The target was an HTH arsR-type domain-containing protein from Pseudomonadota.

Target sequence: MTTSPLNRTHAIDAAIGSLESSFFKALCEPARIAVLKRVMQLGSADVTEIAAELPQERSVVSRHLQILSEAGIVRAQKSGRQMFYEVDGPSIIQRLEDMLSHTKGIAAHCCPGNQR

Starting minibinder sequence: GEQKYAISLAKIAIGALEAVTALREEGSEEEARRKFEEASREIRRINGKTLSDEDFEELLRIIRSYRTKEEANFFAFLFLLPKVA

Predicted complex (target, then binder):
Amino acid sequence: MTTSPLNRTHAIDAAIGSLESSFFKALCEPARIAVLKRVMQLGSADVTEIAAELPQERSVVSRHLQILSEAGIVRAQKSGRQMFYEVDGPSIIQRLEDMLSHTKGIAAHCCPGNQR
Amino acid sequence: GEQKYAISLAKIAIGALEAVTALREEGSEEEARRKFEEASREIRRINGKTLSDEDFEELLRIIRSYRTKEEANFFAFLFLLPKVA
Repeated sequence: MTTSPLNRTHAIDAAIGSLESSFFKALCEPARIAVLKRVMQLGSADVTEIAAELPQERSVVSRHLQILSEAGIVRAQKSGRQMFYEVDGPSIIQRLEDMLSHTKGIAAHCCPGNQR
Repeated sequence: GEQKYAISLAKIAIGALEAVTALREEGSEEEARRKFEEASREIRRINGKTLSDEDFEELLRIIRSYRTKEEANFFAFLFLLPKVA
């Protein structure tokens, strides 16, 4: 037996499934959030600058940036001979707006605040 | 503009996730409130609204309602992010 009405459980599973393999998973590790916070603080920066104030080794930071890039949260851009990372604003906005669209469907079926 | 807005949205999402971690892994309602307040400030930057104590209590109820951290993370997102609209 599901813990919710069947429609509610199905809507939840569908929404989680659409996000689980990329955006949502990329944000669920505290060490990776710390890397993203550095990118947001710096605006546009290479791996060395991002790693300078973090406890992780440069290679670990680089791996987190690659994961964030694959998830569409940051993007890598060349400027001269250097690779810089910055927040991928358009991609983040699109993914969160898609999530908000799913929220209307989920809120109708399962969000307790929406029952008012 | 667009970049600042995206950064604010990311900070709201991070606030939700860190509130979940604070409550479920650290047992700290106080730290969860601090993360909620960070998200609330970003929402205020976007639309001028300040979230209430009732909003925080609802966030706690949501985080406690779900069996897995993944579900709690997802529904904490779904609670906070729409408040930018």

All structures and binding changes described here were computed, and none was checked by experiment.

The first candidate altered the binder by I14Y and F75Q, which loosened its predicted grip relative to the starting design, the initial reference. Binder I14, in helix 1, had rested against target I33, and F75, in helix 4, against target I12 and I106. The variant could not be placed reliably. A bulkier side chain at 14 or a polar one at 75 could have disturbed those hydrophobic contacts, but their effects were not separated.

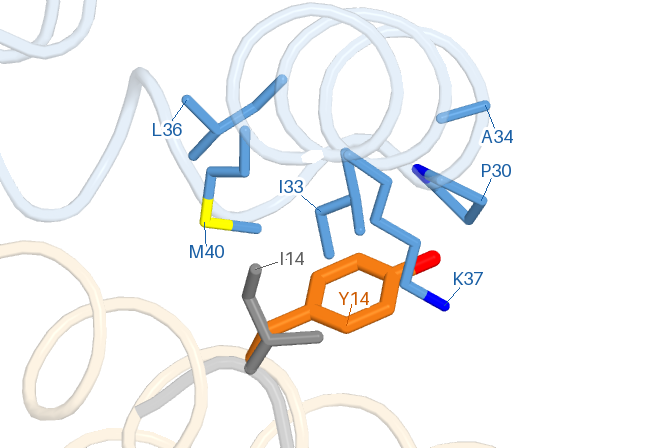
I14Y overlaid on the earlier pose, with the old side chain gray, the new one orange, and target residues including I33, L36 and M40 blue. Throughout, dashed lines are the polar contacts of just the one model drawn; the discussion ignores those that don't recur across predictions.

The L17S variant was predicted to bind far less strongly than the reference. The helix 1 leucine had lain against target L27, and no dependable pose emerged with serine. Shrinking the side chain probably removed hydrophobic contact that nothing in this candidate made up for.

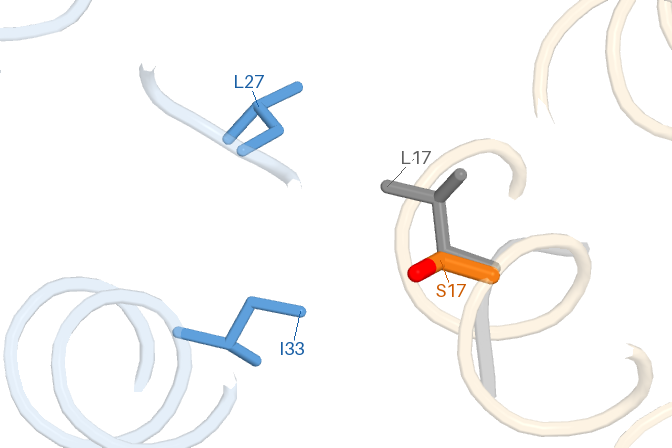
L17S overlaid on the earlier pose, beside target L27 and I33.

Given Q3N, the binder was expected to bind worse. Near the start of helix 1, Q3 had hydrogen-bonded to the backbone of target V87 and G89 while leaning on V87. Asparagine keeps the amide but is one methylene shorter, so it may have fallen short of that backbone, though its placement was uncertain.

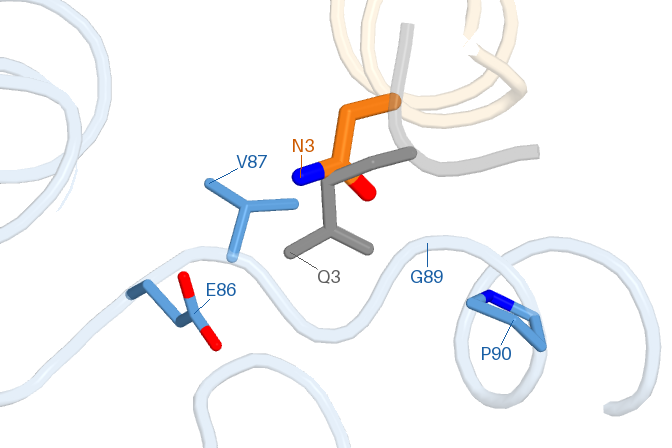
Q3N with target E86, V87, G89 and P90.

Substituting N73F in helix 4 greatly weakened the modelled hold on the target. The asparagine had sat against target F24. An aromatic ring would seem a reasonable neighbour for another phenylalanine, but the candidate had no trustworthy pose, and the old contact did not explain the loss.

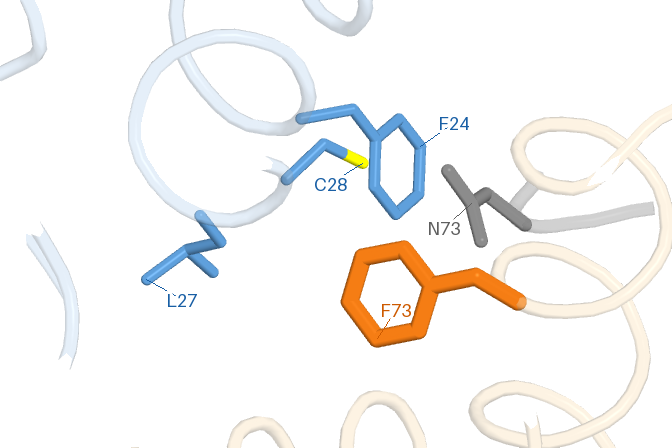
N73F with target F24, L27 and C28.

For E18S, computed binding was much weaker than for the reference. Binder E18, in helix 1, had formed a salt bridge with target K37, which also lay near the binder's own K35. The new contacts could not be established, but a short, neutral serine would presumably give up the bridge and leave those neighbouring positive charges uncompensated.

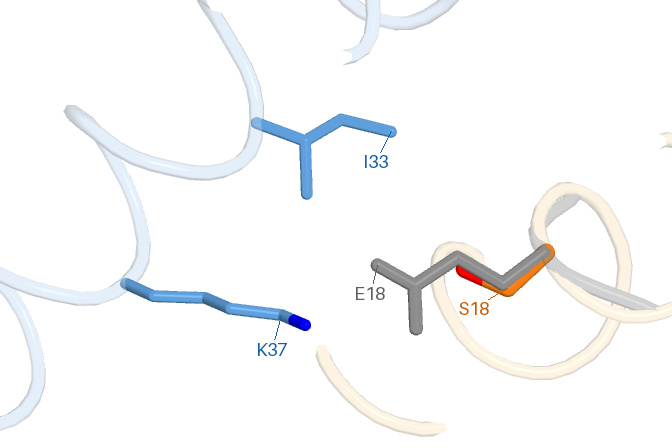
E18S overlaid on the earlier pose, near target I33 and K37.

With F74I, the binder was likely to bind worse, according to the prediction. From helix 4, F74 had reached a hydrophobic patch made of target A15, I16, L19 and F24. Isoleucine is also nonpolar, but it is smaller and branches close to the backbone, so it may have fitted the site less well. No reliable pose was available to check this.

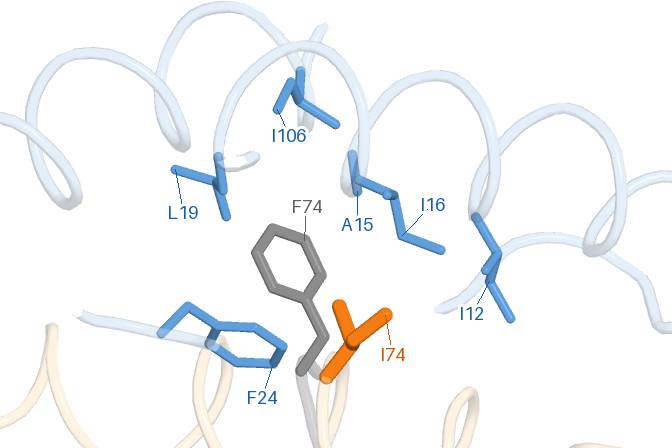
F74I among target A15, I16, L19 and F24.

The binder was next altered by E70N, and its predicted grip loosened. E70, in helix 4, had only grazed target I16 and F24, and the variant's position was unclear, so contacts said little about the cause. Asparagine is a poorer helix former than glutamate, which may have contributed.

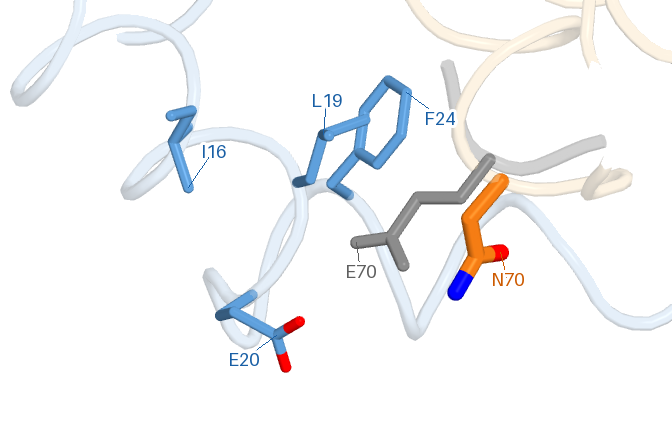
E70N near target I16, L19, E20 and F24.

The F74P candidate bound far less strongly than the reference in the calculation, with no settled pose. It removed the ring that had met target A15, I16, L19 and F24. Proline also lacks the backbone NH used in helical hydrogen bonding, so distortion of helix 4 could explain why it cost more than isoleucine.

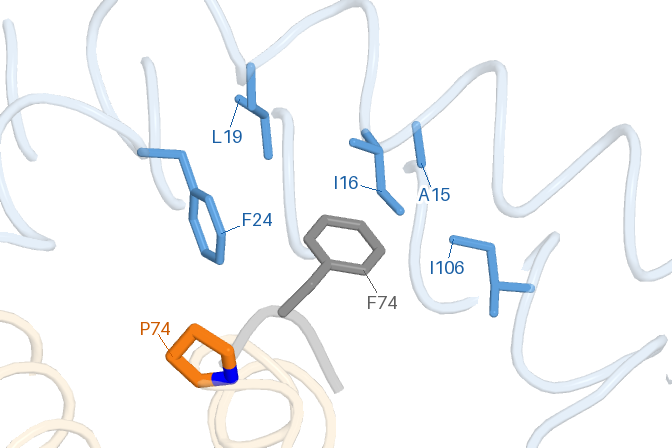
F74P overlaid on the earlier pose, with target A15, I16, L19 and F24.

Given F74E, the binder was expected to bind worse. Glutamate could not be located with confidence, but it would have brought a carboxylate toward the nonpolar patch that F74 had covered. Stripping water from a charge is costly when no partner replaces it, a plausible reason for the loss. The starting design remained the reference.

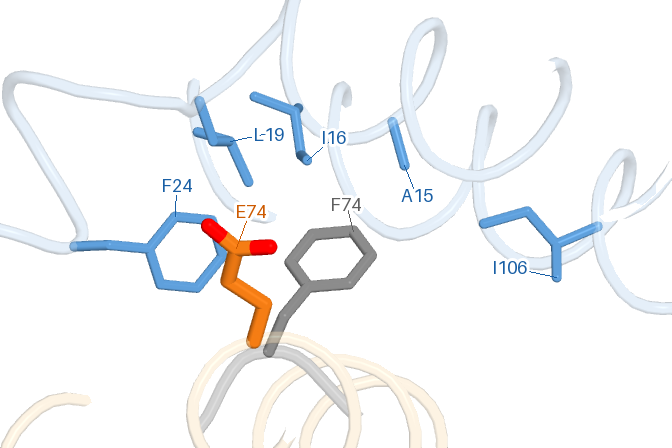
F74E with target A15, I16, L19, F24 and I106.

Combining L17S with A85Q tightened the predicted grip substantially. Where binder L17 had rested on target L27, S17 hydrogen-bonded to that residue's backbone. At the binder's C terminus, A85 had made no lasting contact, and Q85 just brushed target L100. Binder I14 also gained target L36 and binder N73 gained target C28, while I7 lost target M40.

Since L17S alone had done badly, the serine's value apparently depended on A85Q, although the faint contact at 85 did not explain so large a swing. A85Q was not tried alone. Both substitutions were carried forward in the new reference.

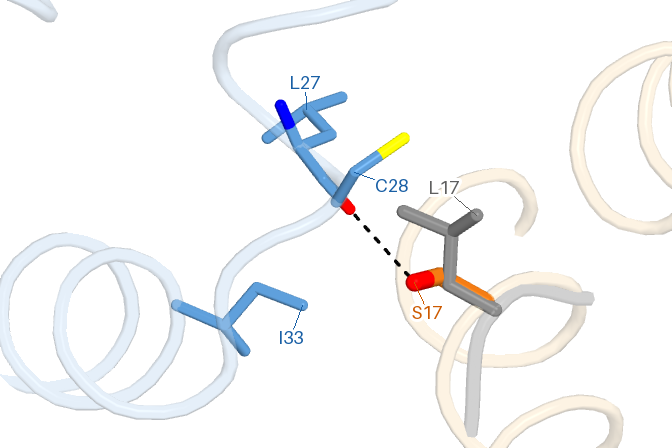
L17S with target L27, C28 and I33.

The A6K variant was predicted to bind much less strongly than this reference. In helix 1, A6 had nestled against target G89, I92 and I93. A methyl group facing a glycine lets helices approach closely, and there was probably no room for a long, charged lysine. The candidate yielded no convincing pose.

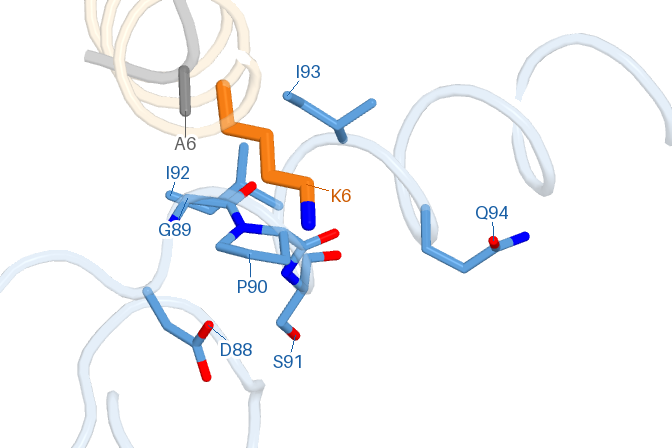
A6K overlaid on the earlier pose, near target G89, I92 and I93.

With F77V in helix 4, the binder was expected to bind far worse. Valine still touched target F24, as the phenylalanine had, but contacts shifted elsewhere. Binder S17 lost its hydrogen bond to target L27, and binder Q3 and A6 lost their packing against target V87 and I92, respectively. New contacts from binder I14 to target M40 and from binder K69 to the target C28 backbone did not compensate. The large ring may have helped seat the whole binder.

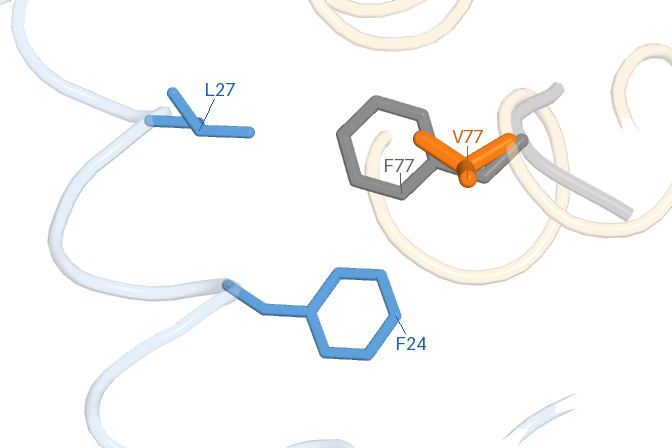
F77V beside target F24 and L27.

Altering helix 1 by E2F and I14L greatly loosened the modelled grip. Binder E2 had lain against target I93, and I14 against target I33, L36 and K37. Leucine's different branching may have spoiled the fit at 14, or the ring at 2 may have been hard to accommodate. Without a reliable pose or either substitution alone, the cause stayed open.

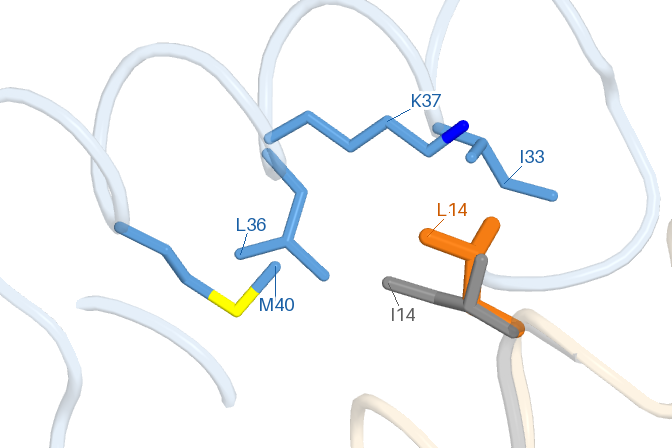
I14L overlaid on the earlier pose, with target I33, L36, K37 and M40.

For E71D, predicted binding fell far below that of the reference. Binder E71, in helix 4, had been close to the similarly charged target D13. Aspartate retains that charge on a shorter side chain and is less favorable in a helix. The variant's pose was uncertain, however, and the contacts did not account for the size of the drop.

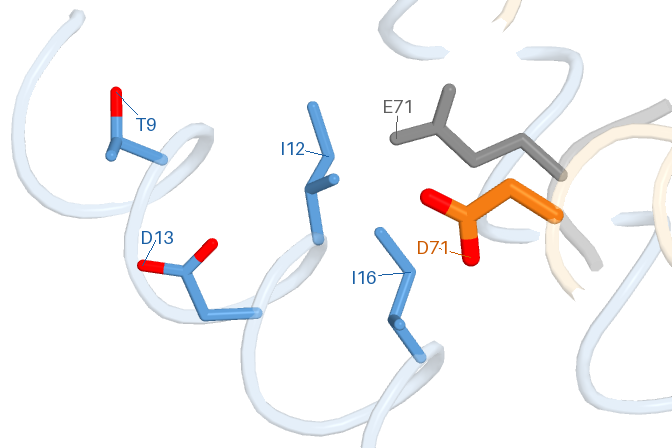
E71D near target T9, I12, D13 and I16.

Given Q3Y, the binder was expected to bind much worse. Tyrosine kept the packing against target V87, and binder I7 regained target M40, but the hydrogen bonds to the backbone of target V87 and G89 were gone. Together with Q3N, this suggested that the position needed an amide at glutamine's reach.

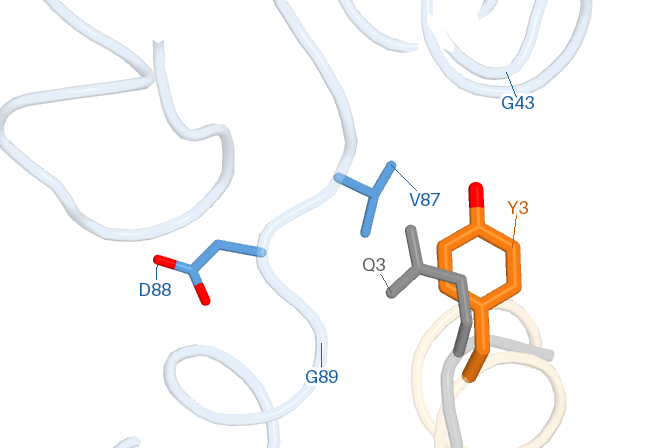
Q3Y with target G43, V87, D88 and G89.

N73F was then made in the reference carrying S17 and Q85, and it tightened the predicted grip. Binder N73 had touched target F24 and C28, and the ring kept these while adding target L27. Nearby, binder K69 hydrogen-bonded to the backbone of target C28, and binder E70 settled against the same residue. Binder I14 gained target M40, while Q3 lost its packing on target V87.

The same substitution had been strongly unfavorable in the starting design. One possible reason was that binder positions 17 and 73 both approached target L27, so the smaller serine left room for a ring that leucine had crowded out. The backgrounds also differed at 85, so this remained an inference. The candidate became the reference.

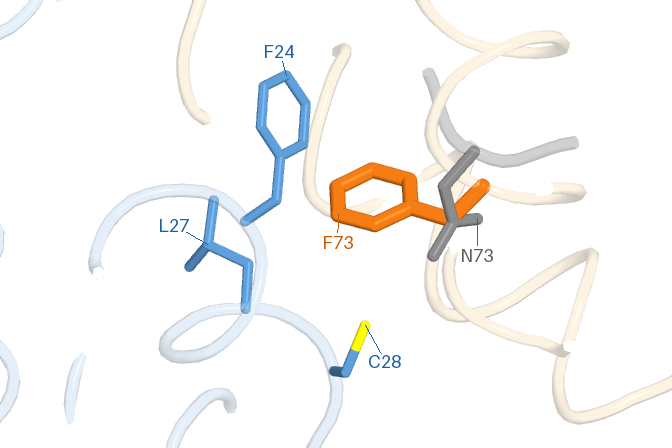
N73F beside target F24, L27 and C28.

The F74K variant was computed to bind more strongly than that reference. F74 had contacted target A15, L19 and F24, whereas lysine kept only F24. Binder K69 gained packing against target C28 and Q85 sat more firmly on target L100, while binder F77 lost target M99.

Lysine can lay its methylenes on a ring while leaving its charge in water, which may have distinguished it from isoleucine, proline and glutamate. Those were tested in the starting design, however, and F73 may since have made the ring at 74 dispensable. F74K was carried into the reference.

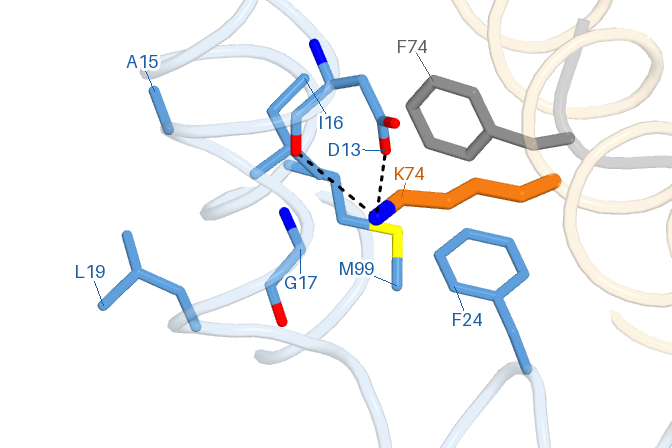
F74K with target residues including A15, L19, F24 and M99.

With S17I and F77D together, the binder was expected to bind far worse, and no clear pose was found. Isoleucine lacks the hydroxyl with which S17 could bond to the backbone of target L27. Aspartate put a charge in place of a ring that had lain among target F23, F24 and L96. The F77V result made position 77 a likely contributor, but this candidate did not separate the two.

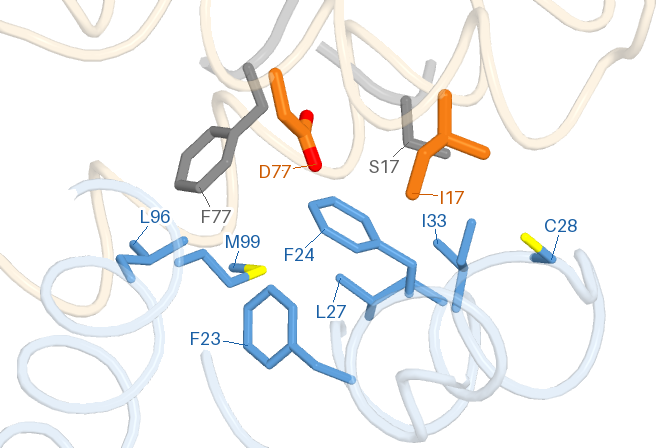
F77D and S17I with target F23, F24, L27 and L96.

Altering the binder by E71Q left its predicted grip about as it was. In this background neither glutamate nor glutamine made a persistent target contact, so removing the charge apparently mattered little. The reference kept E71.

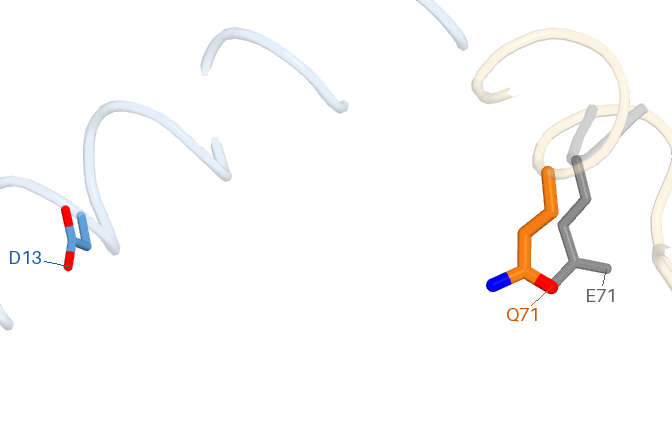
E71Q with target D13.

The best design overall was the F74K candidate, which also carried L17S, A85Q and N73F and was predicted to bind far better than the start.

Its sequence: GEQKYAISLAKIAIGASEAVTALREEGSEEEARRKFEEASREIRRINGKTLSDEDFEELLRIIRSYRTKEEAFKFAFLFLLPKVQ

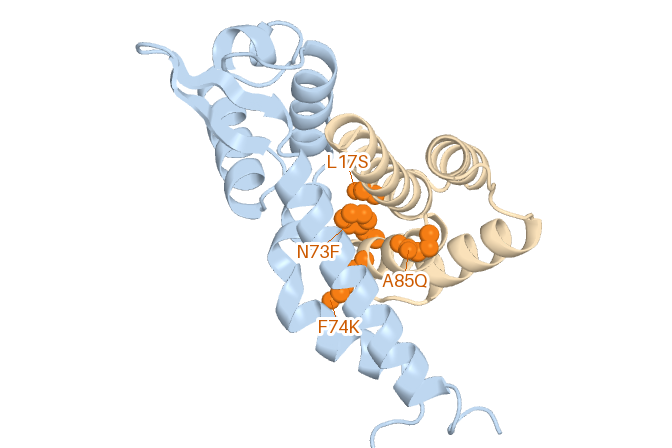
The whole final complex, with the target pale blue, the binder pale orange, and side chains that differ from the start as orange spheres.

The predictions favored a binder that laid helices 1 and 4 across a mostly hydrophobic target surface, supported by well-placed polar groups. On helix 1, that meant glutamine at 3 to reach the backbone of target V87, a small alanine at 6 against target G89, I92 and I93, and glutamate at 18 to pair with target K37. Isoleucine at 14 covered target I33, L36, K37 and M40, though it was never varied alone. Serine at 17 bonded to the backbone of target L27, but was favored only alongside glutamine at 85.

On helix 4, the predictions favored phenylalanines at 73 and 77 around target F24, with lysine at 74 beside them, while binder L78, L81 and P82 extended the nonpolar face over target L96, M99 and L100. They disfavored a long charged residue at 6, a shorter or aromatic one at 3, loss of the acid at 18 or the ring at 77, and poor helix formers at 70, 71 and 74. The preferences at 17, 73 and 74 came with particular partner substitutions, so they should not be assumed to hold in another background.